Mutations in a minibinder against a Myxococcales hemerythrin domain

The target is a hemerythrin domain-containing protein from a Myxococcales bacterium, possibly one domain of a larger chain. Its site is a mostly helical surface where small nonpolar patches lie among charged and polar side chains. The binder has 63 residues and contacts it through two helices. All structures and binding effects are computed, not measured.

Target: MLLTLSTHRRREPPGLVELLEACHQRIRHFIGLCREVARRGDVPGAEVARACADAARYFREALPLHVADEDESIFPRLFGSSAAVDNALATLRVEHAQQEEQVALLLRALEHVRRQPLDERARSQLSAIAVPLEAELEEHLLLEESTIFPVIRDFLSKEAQRSIVDELRARRSSSALAIVNTEAKP

Starting binder: MDDLIEEVIESMIKSILKMIRIIIELFEENGNPSDDDFIELFEKIFKQFKYWKKILKKLRKLE

Co-folded model of the target and the binder:
């Protein structure tokens, strides 16, 4: 029996936790890409430059939306579920503030390698920045996945979860309109 | 001392300041913290300091 993706499709719209898991997988993918392009000396320069550009676009444009999803739409709805959850939320808000500067430095290192992809010093600088950041992000993501995702499933009603998904989608629509909007001409 | 080292120092200071601002906001929202909560938040600042120090040491070796 042959099963294809199209014939096996019984997919319902993704739920909130499923969307967040996908975001976390993208975070892991792109920070890992930064580490790998910095480490490998056998990759063509054009491919290194493209990987740096793709990673930079993700961290500049997509990651802030994911952080806003949590800080503005999810975490405020979880406050008060328990003292332990409230403490975890406080930790995560502090870590999101830390990430702003950690990512800003990563973006600078990525731009240096994008411009000069065969420069061994630029790649060593990227590695020095990306490796510690990958460890920090993994610890952060594991805390969210182990502590916050179960609370979403158990504490929030399906209606609340759907409302959050609507907010996430609206946040991305506003961002996409700002990027492609040709109306604003100073 | 090049552009990247100076940027790391600036980022370290900004990161610590942002952490302190969030911590102050949390105290205002939730009232006075317990001693254990305060120590835990202070340890996060120290951990962040060590994170940046590690990066600085690595970058200085590349000069």
């Amino acid at each position: 029996m042959l099963l294809t993706l199209s014939t096996h499709r019984r997919r319902e719209p993704p739920g909130l936790v499923e969307l967040l898991e996908a975001c976390h997988q993208r975070i892991r993918h792109f920070i890992g890409l930064c580490r790998e392009v910095a480490r490998r000396g056998d990759v063509p320069g054009a491919e290194v430059a493209r990987a740096c550009a793709d990673a930079a676009r993700y961290f500049r444009e997509a990651l802030p939306l994911h952080v806003a999803d949590e800080d503005e739409s999810i975490f405020p709805r979880l406050f008060g579920s328990s003292a332990a959850v409230d403490n975890a939320l406080a930790t995560l808000r502090v870590e999101h503030a830390q990430q702003e500067e950690q990512v800003a430095l990563l973006l600078r290192a990525l731009e240096h390698v994008r411009r000069q992809p065969l420069d061994e010093r630029a790649r060593s600088q990227l590695s020095a920045i990306a490796v510690p950041l990958e460890a920090e992000l993994e610890e952060h993501l594991l805390l969210e996945e182990s502590t916050i995702f179960p609370v979403i499933r158990d504490f929030l009603s399906k209606e609340a979860q759907r409302s959050i998904v609507d907010e996430l989608r609206a946040r991305r629509s506003s961002s996409a309109l700002a990027i492609v909007n040709t109306e604003a001409k100073p | 001392m090049d552009d990247l080292i100076e940027e790391v120092i600036e980022s370290m200071i900004k990161s610590i300041l942002k952490m302190i601002r969030i911590i102050i906001e949390l105290f205002e929202e939730n009232g006075n913290p317990s001693d254990d909560d305060f120590i835990e938040l202070f340890e996060k600042i120290f951990k962040q300091f060590k994170y940046w120090k590690k990066i600085l040491k690595k970058l200085r070796k590349l000069e």

Each step mutates the best design so far, called the reference. Residues numbered up to 63 below are the binder's, and those from 79 upward are the target's.

Step 1. Were the binder to take on K58S and L62Q, the predicted result would be essentially no change in binding. Late in helix 2, serine loses most of the lysine's contact with target A128. Q62 gives up the leucine's Q125 packing and backbone bond to R121, but hydrogen-bonds to the backbone of S124 and Q125, which may compensate. The starting design remains the reference.

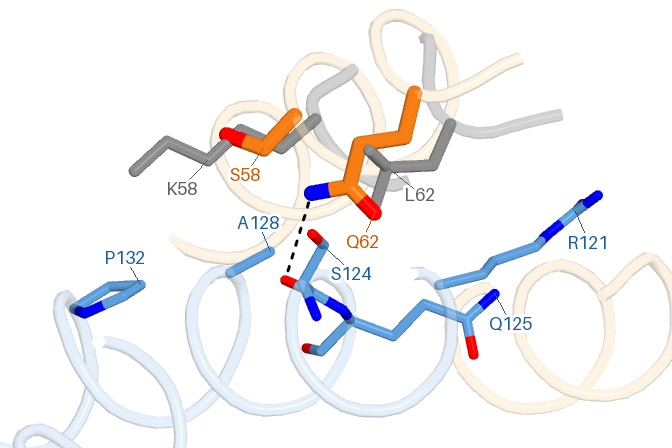
L62Q and K58S near target R121, S124, Q125 and A128, with old side chains gray, new ones orange and target residues blue. In every panel, a dashed line is a polar contact in that particular model; the description keeps to bonds found in a majority of the models.

Step 2. V8A with L26I, both in helix 1, strengthens predicted binding. Alanine still packs against target L105, while isoleucine keeps the leucine's A90 contact and adds R93. Elsewhere, binder L4 reaches H112 and S15 bonds to the Q98 backbone. The reshaped nonpolar side chains may seat the helix better, though their contributions cannot be separated. This variant becomes the reference.

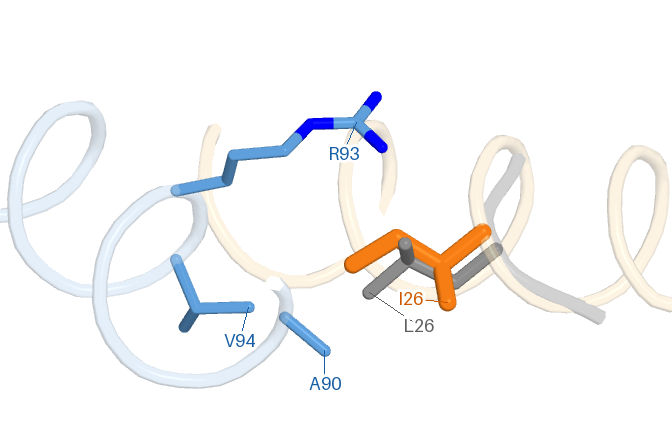
L26I beside target A90, R93 and V94.

Step 3. Between the reference and the L4M, K18Y, E40Q variant, the predicted advantage goes to neither. At the start of helix 1, methionine keeps the leucine's contacts with target L105, H112, Q125 and I129 and adds A109. Y18 trades salt bridges to E100 and E101 for packing on A97, and position 40 loses a marginal touch on N87. The reference stays.

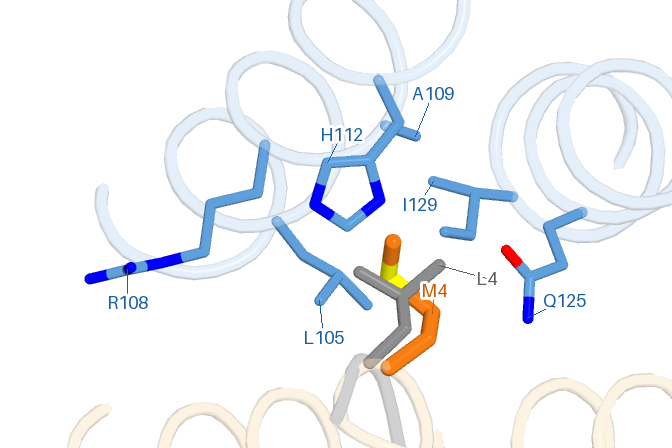
L4M among target L105, A109, H112, Q125 and I129.

Step 4. The predicted effect of L4M, K14R and L62I, judged against the reference, is neutral. M4 again adds target A109, and R14 lies against E101 as the lysine does. I62 still packs on S124 and Q125, and meets R121 by packing instead of a backbone bond. These conservative changes largely preserve the chemistry, and none is kept.

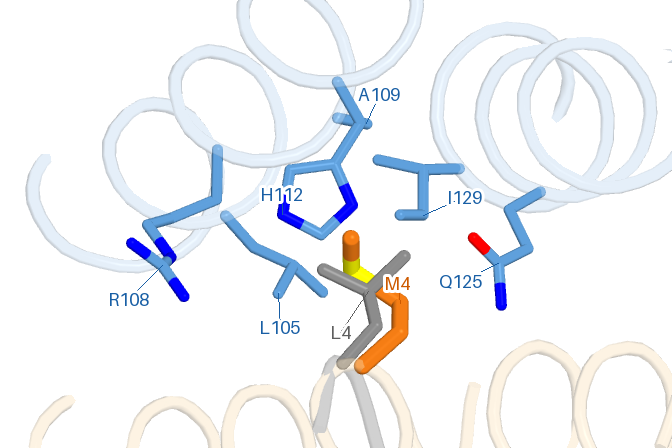
L4M with target L105, R108, A109, H112, Q125 and I129.

Step 5. With M19H, L41Q and K58R, the expected result is a loss of binding. In the middle of helix 1, H19 retains target V94 and replaces packing on Q98 with a hydrogen bond. Q41, in helix 2, leaves A90, while R58 adds P132. Binder I22 and E29 both lose R93. Weaker contact around A90 and R93 is a plausible cause, and the variant is discarded.

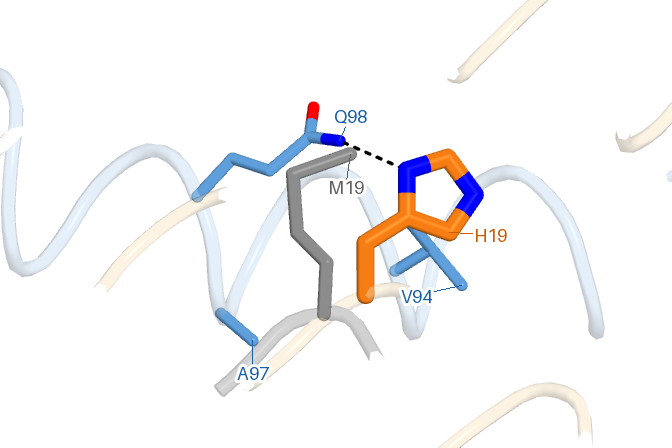
M19H beside target V94, A97 and Q98.

Step 6. K18V with M19K sharply weakens predicted binding. V18 abandons the salt bridges to target E100 and E101 and packs on Q98. K19 leaves the methionine's place on V94 and Q98 to pair with E136. The whole binder shifts, and its L4 loses H112 and Q125. The relocated positive charge may favor a poorer alignment, but neither mutation is tested alone. The reference is retained.

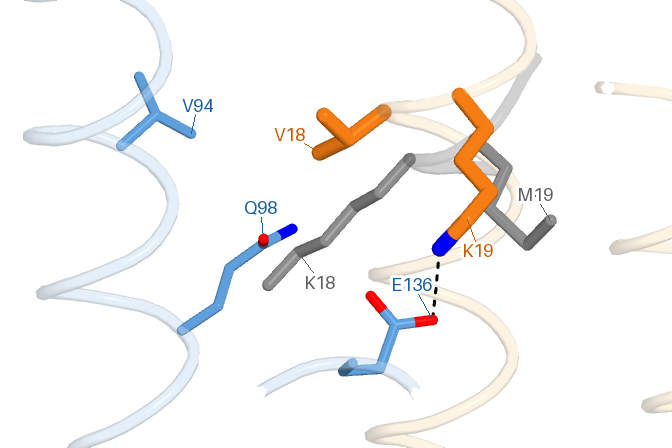
K18V and M19K with target V94, Q98 and E136, the old binder overlaid on the new pose.

Step 7. Of the reference and the Q48N, Y51T, K54N variant, neither is clearly the better predicted binder. In helix 2, the shorter N48 keeps target Q98 but loses hydrogen bonds to Q102 and E136. T51 replaces the tyrosine's broad packing on Q102, P132, L133 and E136 with a hydrogen bond to E136, and position 54 loses its faint P132 contact. The contacts do not explain why this costs so little. The reference stays.

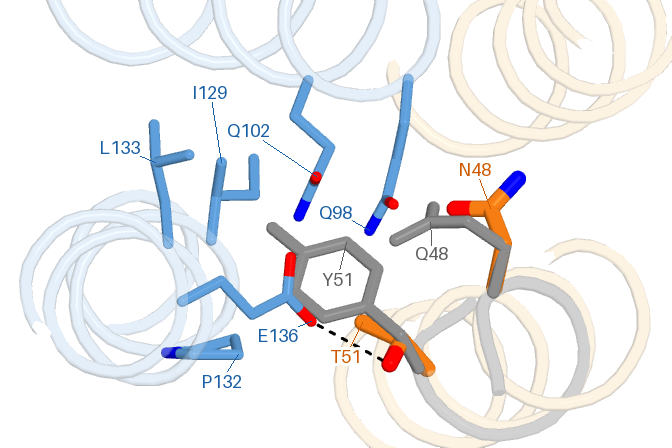
Y51T and Q48N near target Q98, Q102, P132, L133 and E136.

Step 8. The effect of S15A, I22T and Y51T on modelled binding is neutral. Without the serine hydroxyl, A15 packs on target Q98 instead of bonding to its backbone. T22, branched like isoleucine, holds R93 and V94 but loses A97. T51 again bonds to E136, suggesting that the aromatic ring is dispensable. Nothing is carried forward.

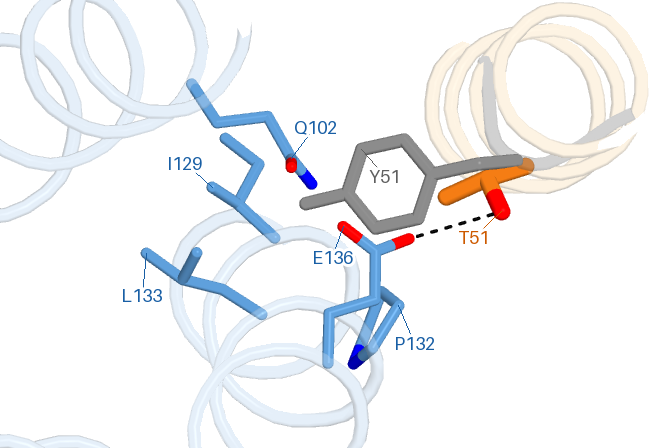
Y51T near target Q102, P132, L133 and E136.

Step 9. Were the binder to adopt K18M, E25S and D37S, predicted binding would stay about the same. M18 exchanges the salt bridges to target E100 and E101 for packing on A97, as tyrosine does in step 3, so charge seems optional here. Position 25 only grazes R93 before and after, while S37 turns a faint N87 contact into a hydrogen bond. The reference stands.

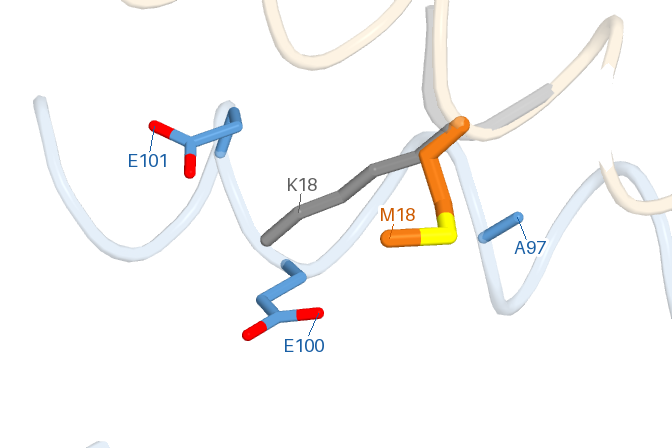
K18M beside target A97, E100 and E101.

Step 10. The combination of S15L, I22E and E29D, all in helix 1, weakens predicted binding. L15 packs on target Q98 but loses the serine's backbone bond and E101 contact. E22 lets go of R93, V94 and A97, and the shorter D29 loses the R93 salt bridge. Binder M19 and I26 also lose V94 and A90. A carboxylate probably suits this largely nonpolar patch poorly, although the bulkier L15 may contribute. The variant is dropped.

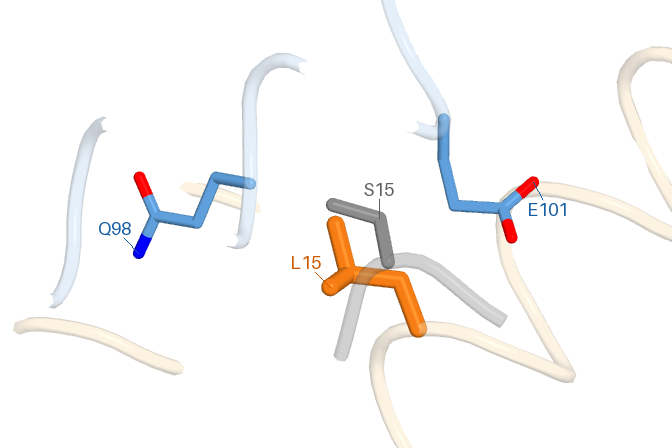
S15L beside target Q98 and E101.

Step 11. Between the reference and the K47Y, L62Q, E63Q variant, the prediction favors neither. In helix 2, Y47 forfeits salt bridges to target E136 and E139 and finds no steady partner. Q62 again trades Q125 packing for bonds to the S124 and Q125 backbone, while terminal residue 63 stays marginal to R121. The lost ion pairs apparently add little or are offset. The reference is unchanged.

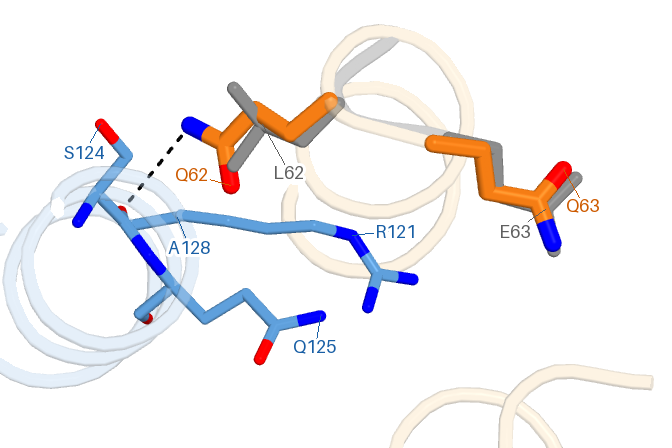
L62Q and E63Q near target R121, S124 and Q125.

Step 12. Judged against the reference, the predicted effect of M19R and D37H is neutral. Unlike the lysine of step 6, R19 stays on target V94 and hydrogen-bonds to Q98, so a positive charge can be accommodated here. H37 turns a slight N87 contact into hydrogen bonds with its backbone and with T91, while binder K44 loses T91 and E95. These changes may cancel, and neither mutation is kept.

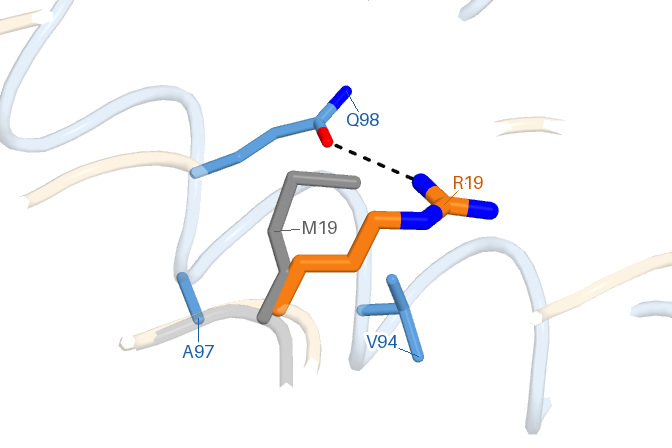
M19R beside target V94, A97 and Q98.

Step 13. With E7D, E40Y and K54F, the expected result is no real change in binding. Early in helix 1, the shorter D7 keeps the salt bridge to target R108 but not the packing. In helix 2, Y40 and F54 replace marginal contacts with packing on T91 and P132, without evident net benefit. The reference stays.

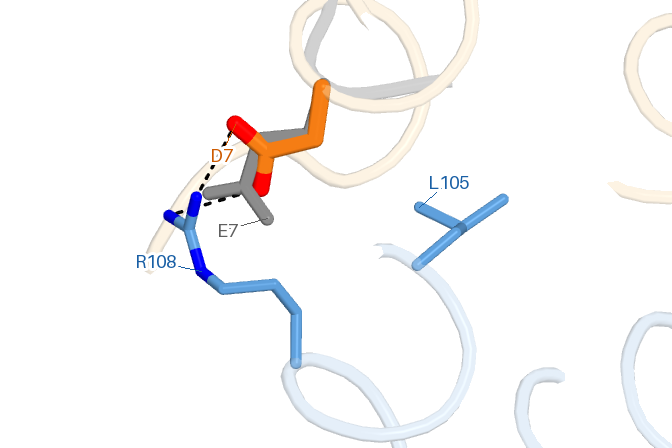
E7D beside target L105 and R108.

Step 14. The set E7S, A8I and N30R leaves predicted binding about the same. S7 replaces the salt bridge to target R108 with a hydrogen bond, and I8 packs on L105 as alanine does. At the end of helix 1, R30 packs on F79, which asparagine only brushes, and bonds to N87. Binder K47's lost salt bridge to E139 may help offset these gains. The variant is not kept.

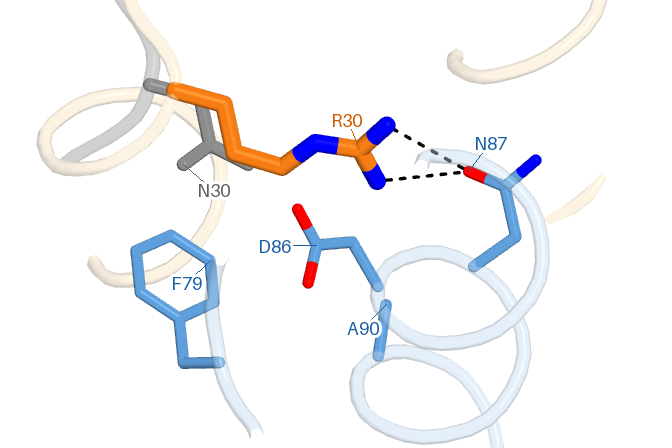
N30R near target F79, D86, N87 and A90.

Step 15. Of the reference and the E7L, I45V, Q48N variant, the better predicted binder is the variant. L7 gives up the salt bridge to target R108 but packs on both R108 and L105, while binder D3 takes over the ion pair and bonds to H112. N48 bonds to Q98 instead of Q102 and E136, and position 45 has no steady target contact in either form. Added nonpolar packing with the ion pair replaced is a plausible explanation, though no mutation is isolated. The variant becomes the reference.

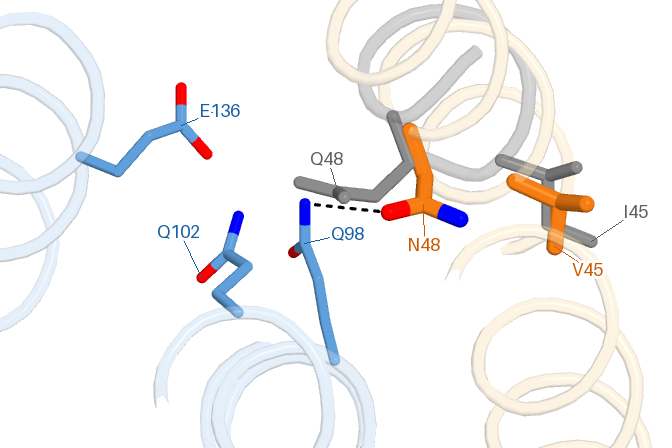
Q48N and I45V near target Q98, Q102 and E136.

This last design is the best overall. It carries E7L, V8A, L26I, I45V and Q48N, and is predicted to bind far better than the start, with a confidently modelled interface.

Final binder: MDDLIELAIESMIKSILKMIRIIIEIFEENGNPSDDDFIELFEKVFKNFKYWKKILKKLRKLE

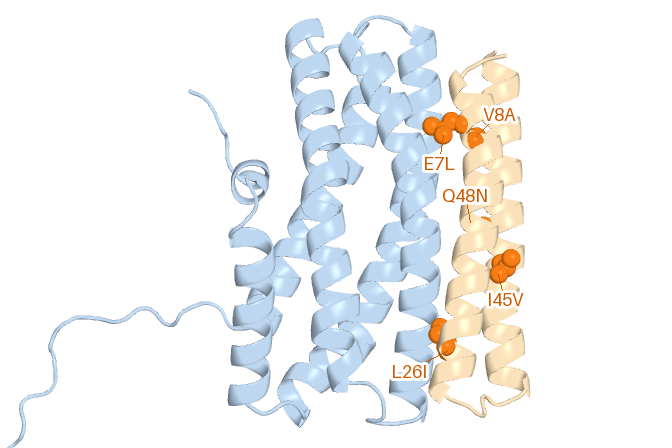
The final complex, with the target pale blue, the binder pale orange and side chains that differ from the start as orange spheres.

The predictions favor nonpolar packing at both ends of helix 1. Binder L4, L7 and A8 cover the patch around target L105 and I129, while M19, I22 and I26, helped by L41, cover A90 and V94. Polar partners border these patches: binder D3 pairs with R108, E25 and E29 with R93, and S11 and K18 with E101. Helix 2 contributes N48 at Q98, W52 at Q102 and L105, and L59 at Q125 and I129, although W52 and L59 are never varied.

Positions 18, 51 and 62 tolerate quite different side chains, and extra peripheral contacts from 30, 37, 40 and 54 bring no clear predicted gain. The predictions disfavor combinations that loosen the hold on target A90, R93 and V94, such as those containing glutamate at binder position 22 or glutamine at 41, and above all K18V with M19K, which displaces the binder.